# Fitting a minibinder to a longin domain

An aromatic ring marked the site: a phenylalanine on a helix of the target, a Longin domain-containing protein from Pentapetalae. Near it lay a β-strand with backbone groups available for pairing, and a second helix bearing positive charges. The binder was a 69-residue miniprotein.

Target sequence: MVKVTIVGRVSDGLPLAQGLRYMNEENGYLSCYRQQAEFILQEFSRGALTASKMTIHIDNFCFNYLVENGVVFIVLCEFTYPRKLAFHYLQDIQKEFEKFDKTLIGKITRPYSFVKFGNSLEPLVCYNDIIVKHLVLMFAK

Starting binder sequence: EPEDYEEFVDSVLPADAPPGAPPPLRIYPLRKHIPEARRLALRLHREILGSRRIRIRIVRVRSIFAEEQ

In silico complex, binder last:
Amino acid sequence: MVKVTIVGRVSDGLPLAQGLRYMNEENGYLSCYRQQAEFILQEFSRGALTASKMTIHIDNFCFNYLVENGVVFIVLCEFTYPRKLAFHYLQDIQKEFEKFDKTLIGKITRPYSFVKFGNSLEPLVCYNDIIVKHLVLMFAK
Amino acid sequence: EPEDYEEFVDSVLPADAPPGAPPPLRIYPLRKHIPEARRLALRLHREILGSRRIRIRIVRVRSIFAEEQ
Repeated sequence: MVKVTIVGRVSDGLPLAQGLRYMNEENGYLSCYRQQAEFILQEFSRGALTASKMTIHIDNFCFNYLVENGVVFIVLCEFTYPRKLAFHYLQDIQKEFEKFDKTLIGKITRPYSFVKFGNSLEPLVCYNDIIVKHLVLMFAK
Repeated sequence: EPEDYEEFVDSVLPADAPPGAPPPLRIYPLRKHIPEARRLALRLHREILGSRRIRIRIVRVRSIFAEEQ
């Protein structure tokens, strides 16, 4: 399942928005994975990462990311989550992000303060969870 | 076709690693980004996963994007 979605700015590594599958799940184990995603964001701001997409498999979870127009879209999934579906989800998120005014995005200075976009992620997360659930049920028989 | 392969960066522990090995790390970059994927793997281990003595290997597999020309 999708566990964490983070949108960040490449230039300074600032996390702009998050779409947690379960936002009040900021207990111990999810917070360490969010810290790992924030580390990946900082690698972009340092200029150490330039690749527009990668999959990073750590233990039982995968980070998949997509970069477009100075913005990083990162999703944390269970490692069994199909990679093609994860990148399709990231492309859908990127398309939703492009609907917002880029001058407003550039003025953001506080982490995770683009709440309006964070709220628009929820339908996309729900849709992908439904697709995965149907795939699991279809192959369970 | 060379474009039909992904190379990924795999971390492995050295033979003399202590018990309590760090979690496995595998990065699936595009082929041209293998060098920065190696550096990312080393930094993730060093800064986040707690291991400084890992071996990196490059493994080739069929790309999940193989239909893309």

All structures and binding outcomes here were estimated by computation, and none was measured.

In the starting model, the binder's second strand paired with the target's strand, with backbone hydrogen bonds running from binder P24, R26 and Y28 to target D59, H57 and T55. The binder's helix covered the phenylalanine, target F39, while its tail reached target R83, K84 and F87. Each mutant was made from the best design so far, called the incumbent, and compared with it. All mutations were in the binder.

## 1. P29A

Binder P29, at the end of the pairing strand, rested against target M54. The predicted effect of P29A on binding was favorable, and the mutant became the incumbent.

Alanine kept the contact, and binder A37 now reached M54 too, while binder P23 lost target D59 and binder E36 lost target L49. Removing the rigid proline ring may have let strand and helix settle better around the methionine.

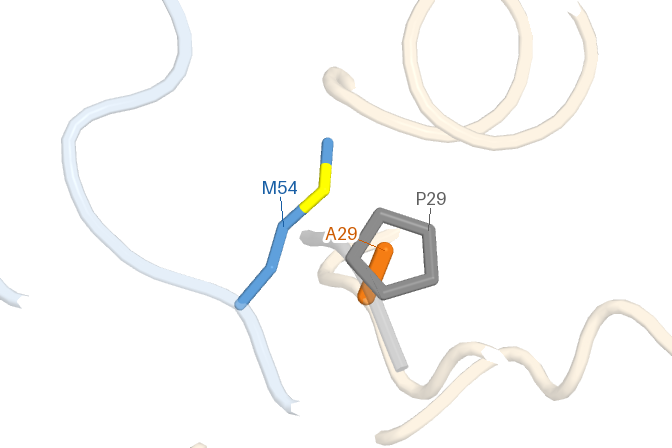
P29A beside target M54, with the old side chain in gray, the new one in orange and target residues in blue. These views use one predicted model apiece and draw its polar contacts as dashes; the text goes by what most predictions agree on, which may be fewer bonds.

## 2. L44V

L44, in the binder's helix, lay against the ring of target F39. The computed call on L44V was no difference, so leucine stayed.

The shorter valine touched target I58 instead. One hydrophobic contact had apparently been traded for another of similar worth.

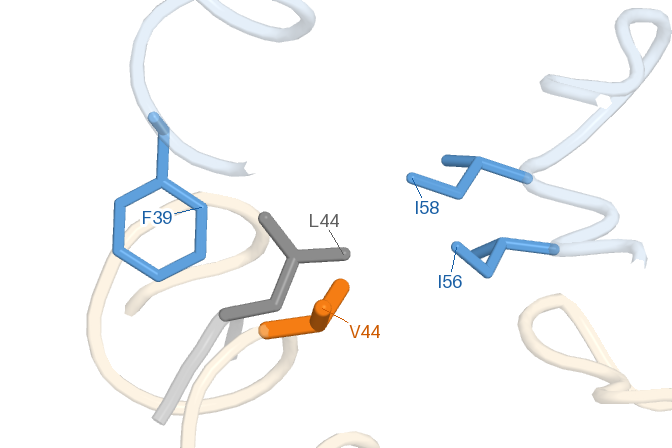
L44V with target F39, I56 and I58.

## 3. I54A

I54, in the binder's third strand, had no stable contact with the target. Carrying I54A, the binder was predicted to attach with equal firmness, and the incumbent stood.

Alanine made no contact either, which probably explained why so much side chain could be removed without consequence.

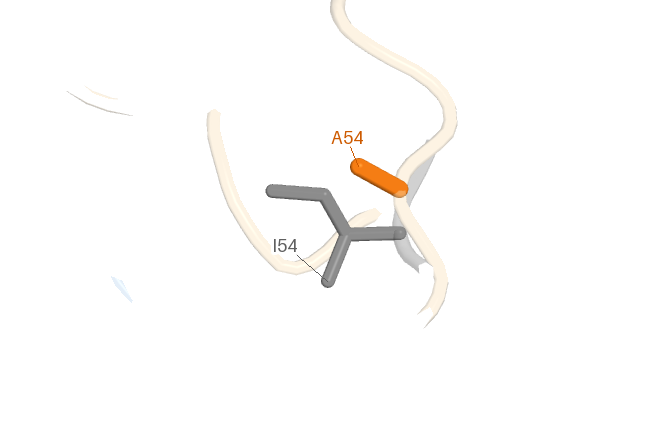
I54A, with no target residue near enough to draw.

## 4. I27V and H33D

Binder I27, in the pairing strand, leaned on target I56, and H33, in the helix, touched target A51. With I27V and H33D made, the modelled grip was about as tight as the incumbent's, and neither was kept.

Both new residues held the same partners. Among smaller shifts, binder E6 gained a salt bridge to target R83, and binder E36 exchanged contact with target A51 for L49. Valine, like isoleucine, is hydrophobic and β-branched, so it plausibly suited the strand equally well.

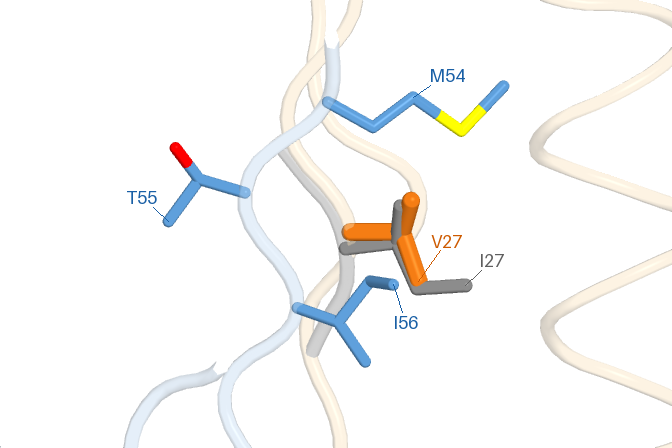
I27V with target M54, T55 and I56.

## 5. I27Q and F65E

Binder I27 met target I56, while F65, in the binder's tail, lay along target K84 in the incumbent. Together, I27Q and F65E were predicted to make binding far worse, and both were discarded.

The mutant could not be placed on the target with confidence, so its contacts were unknown. Two hydrophobic side chains had become polar or charged, which may have removed burial that the complex needed. The loss could not be assigned to either alone.

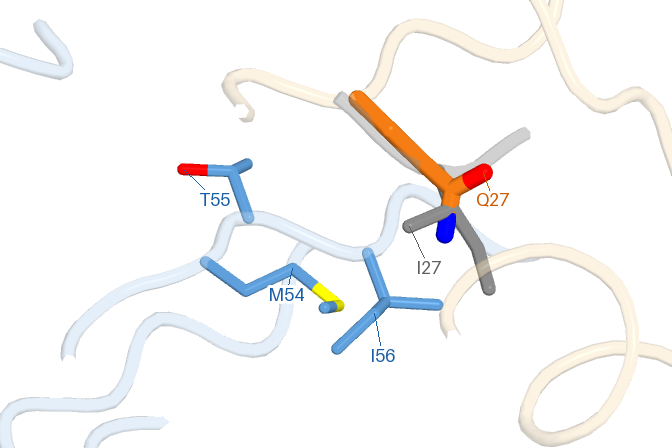
I27Q with target M54, T55 and I56.

## 6. D10F and K32R

Neither D10, in the binder's first strand, nor K32, in its helix, touched the target consistently. The predicted effect of D10F with K32R was strongly favorable, and this mutant became the incumbent.

F10 still made no steady contact, and R32 only grazed target K53. Elsewhere, binder E7 formed a salt bridge with target R83, binder R26 settled against target H57, and binder I48 moved from target Q36 and F39 to I58. Binder A29 lost target M54. The benefit may have been indirect, through the binder's fold or seating, and neither mutation could be credited separately.

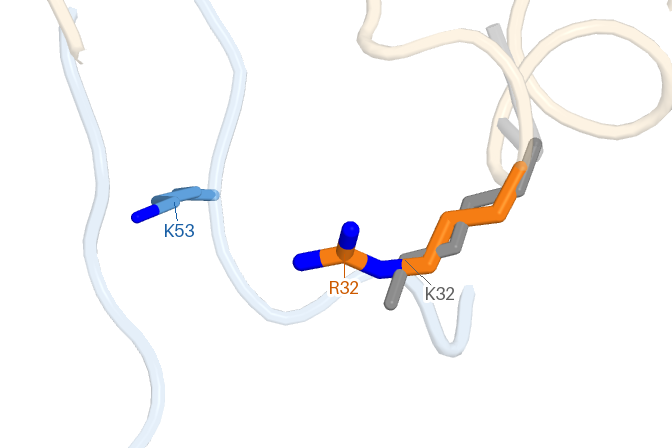
K32R beside target K53.

## 7. Y5D

Y5 sat in a loop near the binder's N-terminus, without a regular partner on the target. The computed call on Y5D was no difference, and tyrosine was retained.

Aspartate found no partner either. A new charge probably counted for little with nothing to pair with.

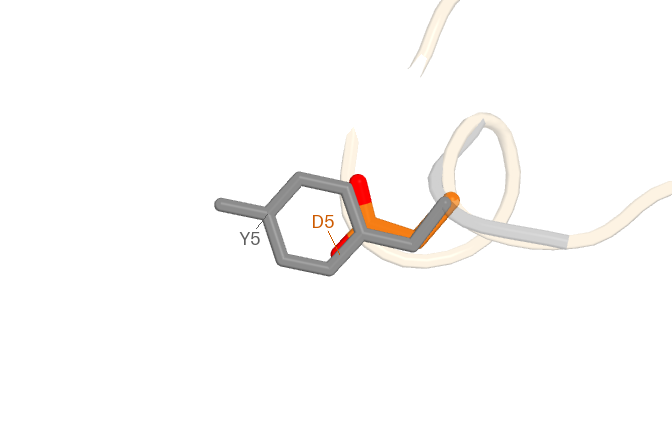
Y5D, with no target residue within drawing range.

## 8. D16N and H33D

Binder D16 lay in a loop clear of the interface, and H33 touched target A51. Carrying D16N and H33D, the binder was expected to attach about as firmly as before, so the incumbent remained.

N16 stayed clear and D33 kept A51. Binder A29 regained target M54 while binder E36 lost A51, shifts that were apparently minor or offsetting.

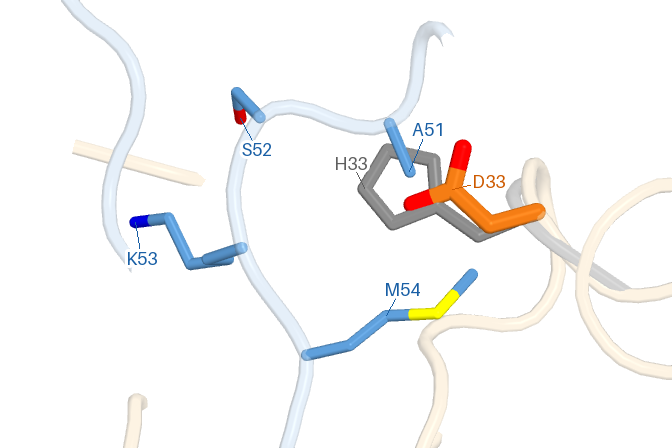
H33D with target A51, S52, K53 and M54.

## 9. H33D

This mutant changed only binder H33, the helix residue against target A51. With H33D made, the predicted grip was about as tight as the incumbent's, and histidine stayed.

The contacts shifted just as in the preceding mutant. Isolating the mutation suggested that touching the small alanine did not require a histidine ring, and that a negative charge was acceptable there.

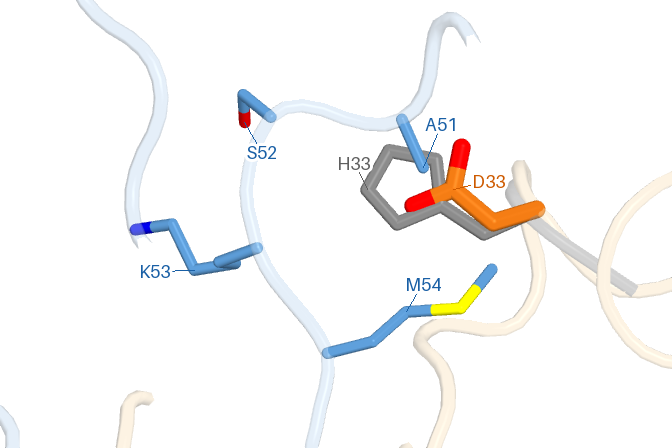
H33D near target A51 through M54.

## 10. H33D and I58V

H33D, at the contact with target A51, was combined with I58V in the binder's third strand, where isoleucine had no steady target contact. The pair was predicted to make the binder hold no differently, and was not adopted.

D33 kept A51, binder A29 touched target M54, and binder V58 remained off the interface. Losing a methyl group there seemed immaterial.

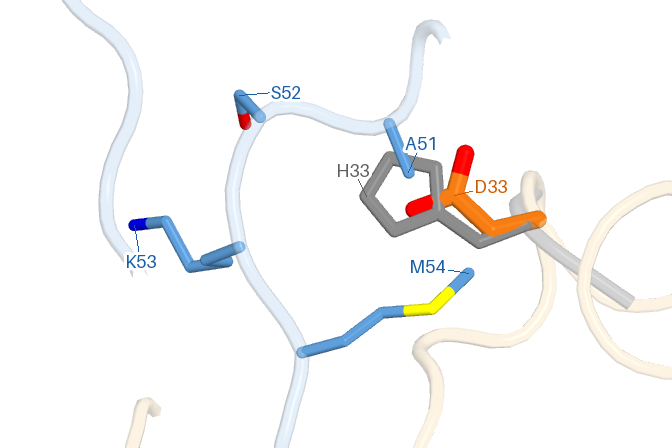
H33D alongside target A51, S52, K53 and M54.

## 11. S51G

Binder S51, in the loop after the helix, had no lasting contact with the target. S51G had no predicted effect on binding, and serine was kept.

Glycine made no contact either. It allows more backbone freedom, but this loop apparently neither needed that freedom nor suffered from it.

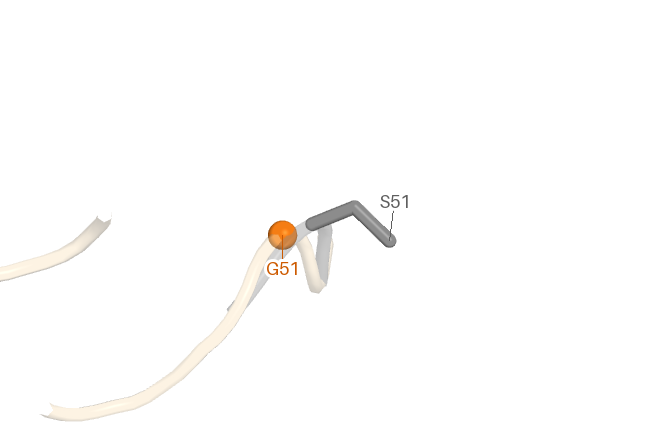
S51G, with no target residue close enough to show.

## 12. L25P

L25, in the binder's pairing strand, only brushed target I56, H57 and I58. The computed call on L25P was far worse, and it was rejected.

P25 still brushed H57 and I58, but the backbone hydrogen bond between binder P24 and target D59 disappeared. Binder I48 shifted from target I58 to Q36, and binder A29 regained target M54. Proline lacks an amide hydrogen and restricts the backbone, so it probably distorted this end of the strand pairing. A residue with little side-chain contact could still matter through its backbone.

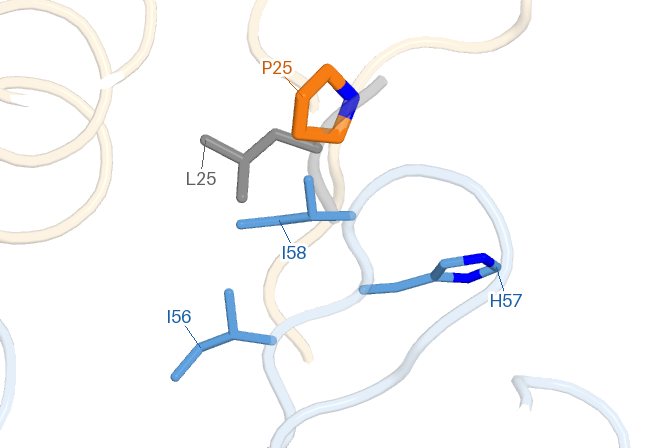
L25P with target I56, H57 and I58.

## 13. R26Y and E68K

Binder R26 lay against target H57 and formed a backbone hydrogen bond with it, while E68, in the tail, had no steady partner. Carrying R26Y and E68K, the binder was predicted to attach with equal firmness, and neither mutation went forward.

Y26 preserved both interactions and K68 stayed free, although binder I27 lost target I56. Tyrosine sits comfortably in strands and presumably supplied the same backbone pairing as arginine.

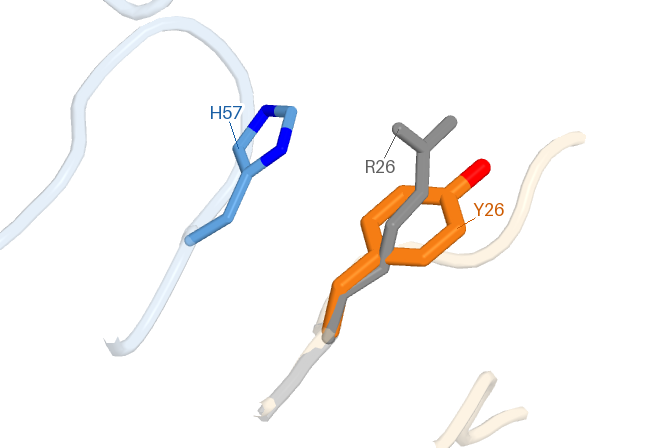
R26Y beside target H57.

## 14. A17S and H33D

Binder A17 occupied a loop with no stable target contact, and H33 bordered target A51. With A17S and H33D made, the modelled grip matched the incumbent's, and both were left behind.

The hydroxyl of S17 found no target partner. D33 held A51 while binder E36 lost it, again at no evident cost.

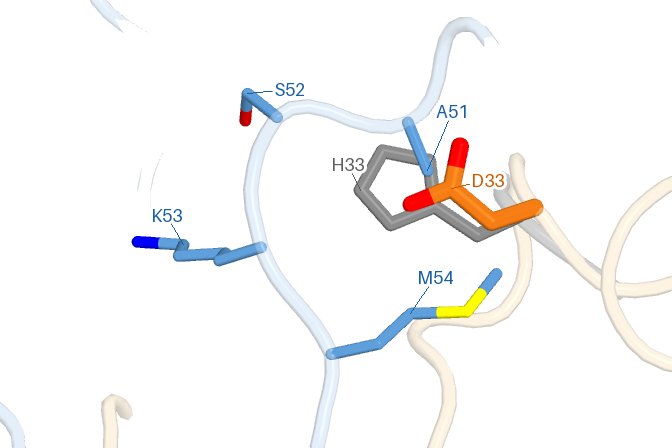
H33D next to target A51, S52, K53 and M54.

## 15. E7D

E7, in the binder's first strand, formed a salt bridge with target R83. E7D was predicted to make binding worse, so glutamate remained.

D7 still formed the bridge, so the contacts alone did not explain the loss. Aspartate is one methylene shorter and less suited to strands, and either property might have strained the arrangement.

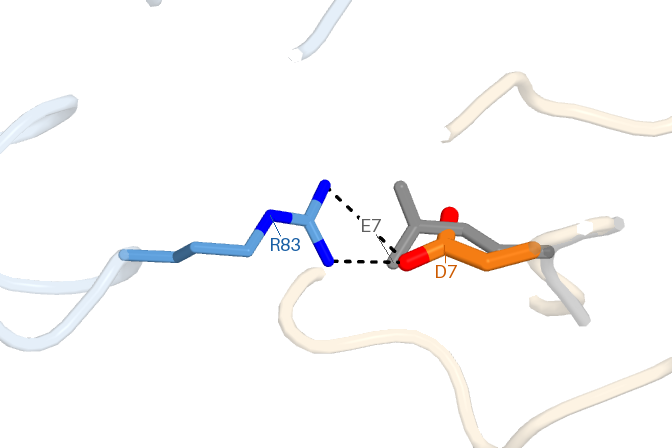
E7D with target R83.

## 16. Y28T

Binder Y28 made a backbone hydrogen bond to target T55 and rested its side chain on T55 and R83. Y28T had no appreciable predicted effect, and the incumbent stood.

Threonine kept the hydrogen bond and the R83 contact but lost the packing against T55, while binder A29 regained target M54. A small, strand-favoring residue seemed sufficient where the backbone pairing survived.

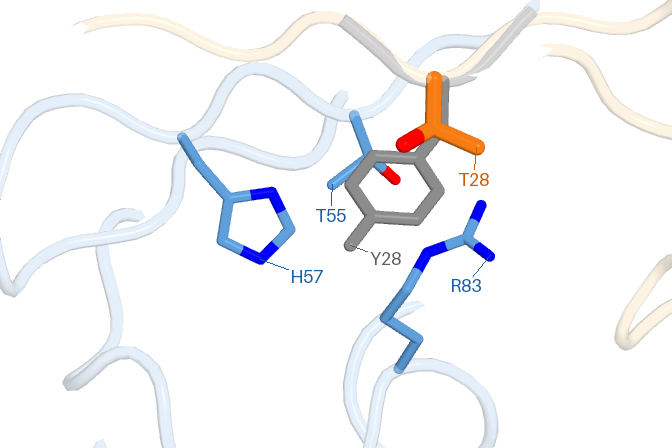
Y28T with target T55, H57 and R83.

## 17. I27V and L44I

Binder I27 and L44 sat against target I56 and F39, respectively. The computed call on I27V with L44I was no difference, and neither was retained.

Both contacts survived. Binder L40 gained target L49, and binder I48 moved from target I58 back to Q36 and F39. This hydrophobic patch appeared able to accommodate similar aliphatic shapes by repacking.

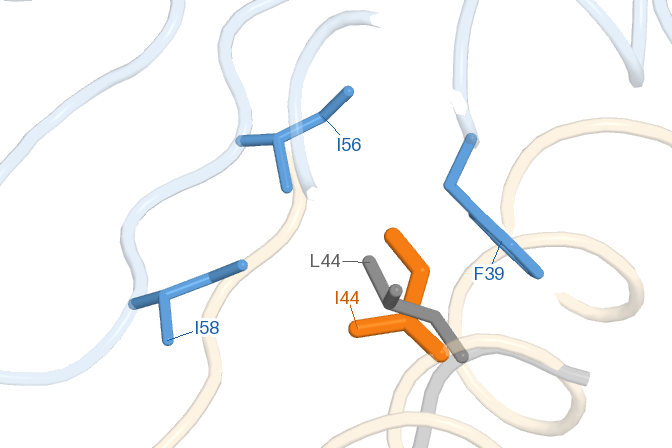
L44I with target F39, I56 and I58.

## 18. L25F and I64W

Binder L25 lightly touched target I56, H57 and I58, and I64, in the tail, nestled against target R83, K84 and F87. Carrying L25F and I64W, the binder was predicted to attach less firmly, and the mutant was dropped.

F25 pressed against I58 and W64 kept the isoleucine's partners, but binder Y28 lost R83. The larger rings may have crowded the interface, although which was responsible remained unresolved.

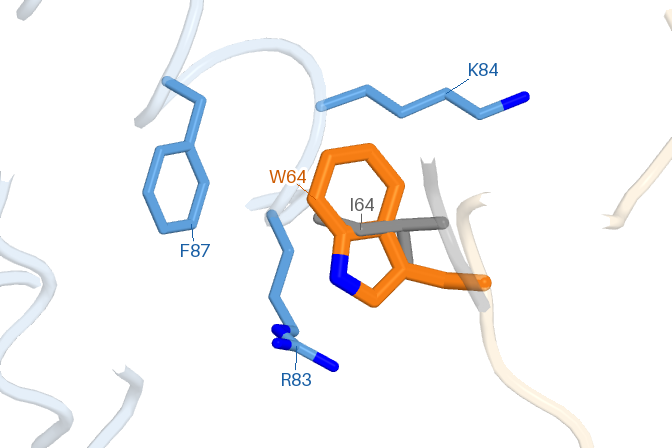
I64W with target R83, K84 and F87.

## 19. I34L and V59A

Binder I34, in the helix, and V59, in the third strand, both lacked steady target contacts. With I34L and V59A made, the expected grip was about as tight as before, and the incumbent was unchanged.

Neither replacement engaged the target, though binder A29 regained target M54. These positions probably contributed little to recognition.

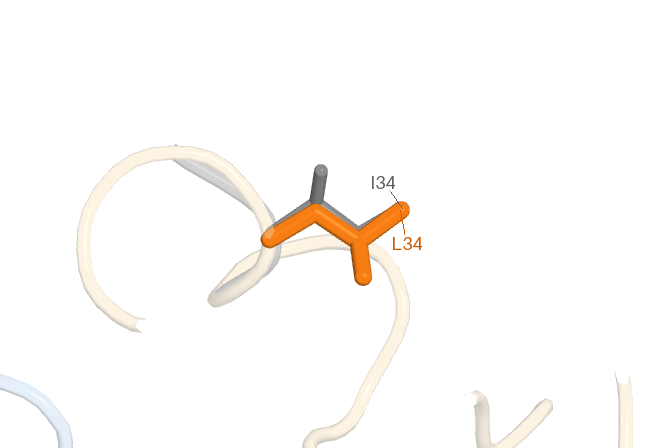
I34L, with no target residue near enough to appear.

## The resulting design

The best design carried P29A, D10F and K32R. It was predicted to bind far better than the starting design, with a confidently modelled interface.

Final binder sequence: EPEDYEEFVFSVLPADAPPGAPPPLRIYALRRHIPEARRLALRLHREILGSRRIRIRIVRVRSIFAEEQ

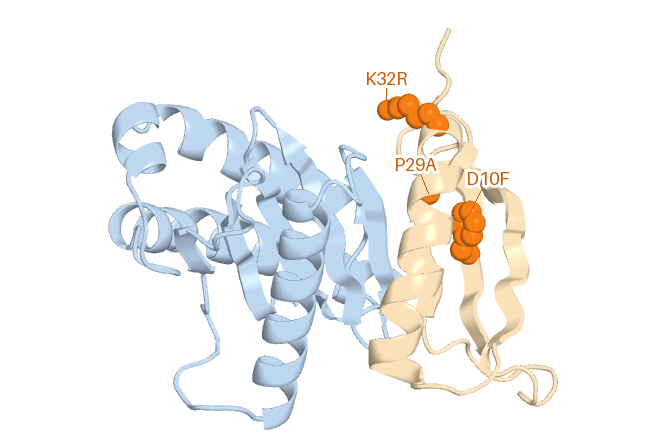
The final complex, with the target in pale blue, the binder in pale orange and side chains that differ from the start as orange spheres.

## What the target wanted

The predictions favored an intact strand pairing, joining binder positions 24, 26 and 28 to target D59, H57 and T55. Side chains at 26 and 28 could vary, but alanine was preferred to proline at 29, and proline at 25 was to be avoided.

They also favored hydrophobic cover beside that strand: binder I27 and L40 on target I56, A37 on M54, L44 on F39 and I48 on I58. Valine served equally at 27, as did valine or isoleucine at 44. In the tail, binder I64 and F65 covered target F87 and the neighboring basic side chains. Making 27 and 65 polar together, or enlarging 25 and 64 together, was disfavored.

Among polar contacts, glutamate was preferred to aspartate at binder position 7, opposite target R83. Binder E36 hydrogen-bonded to the target's T50–A51 loop and binder R43 paired with target E43, though neither was varied. Most changes away from the interface were neutral. The exception to retain was F10 with R32, a pair that brought a large predicted gain while hardly touching the target.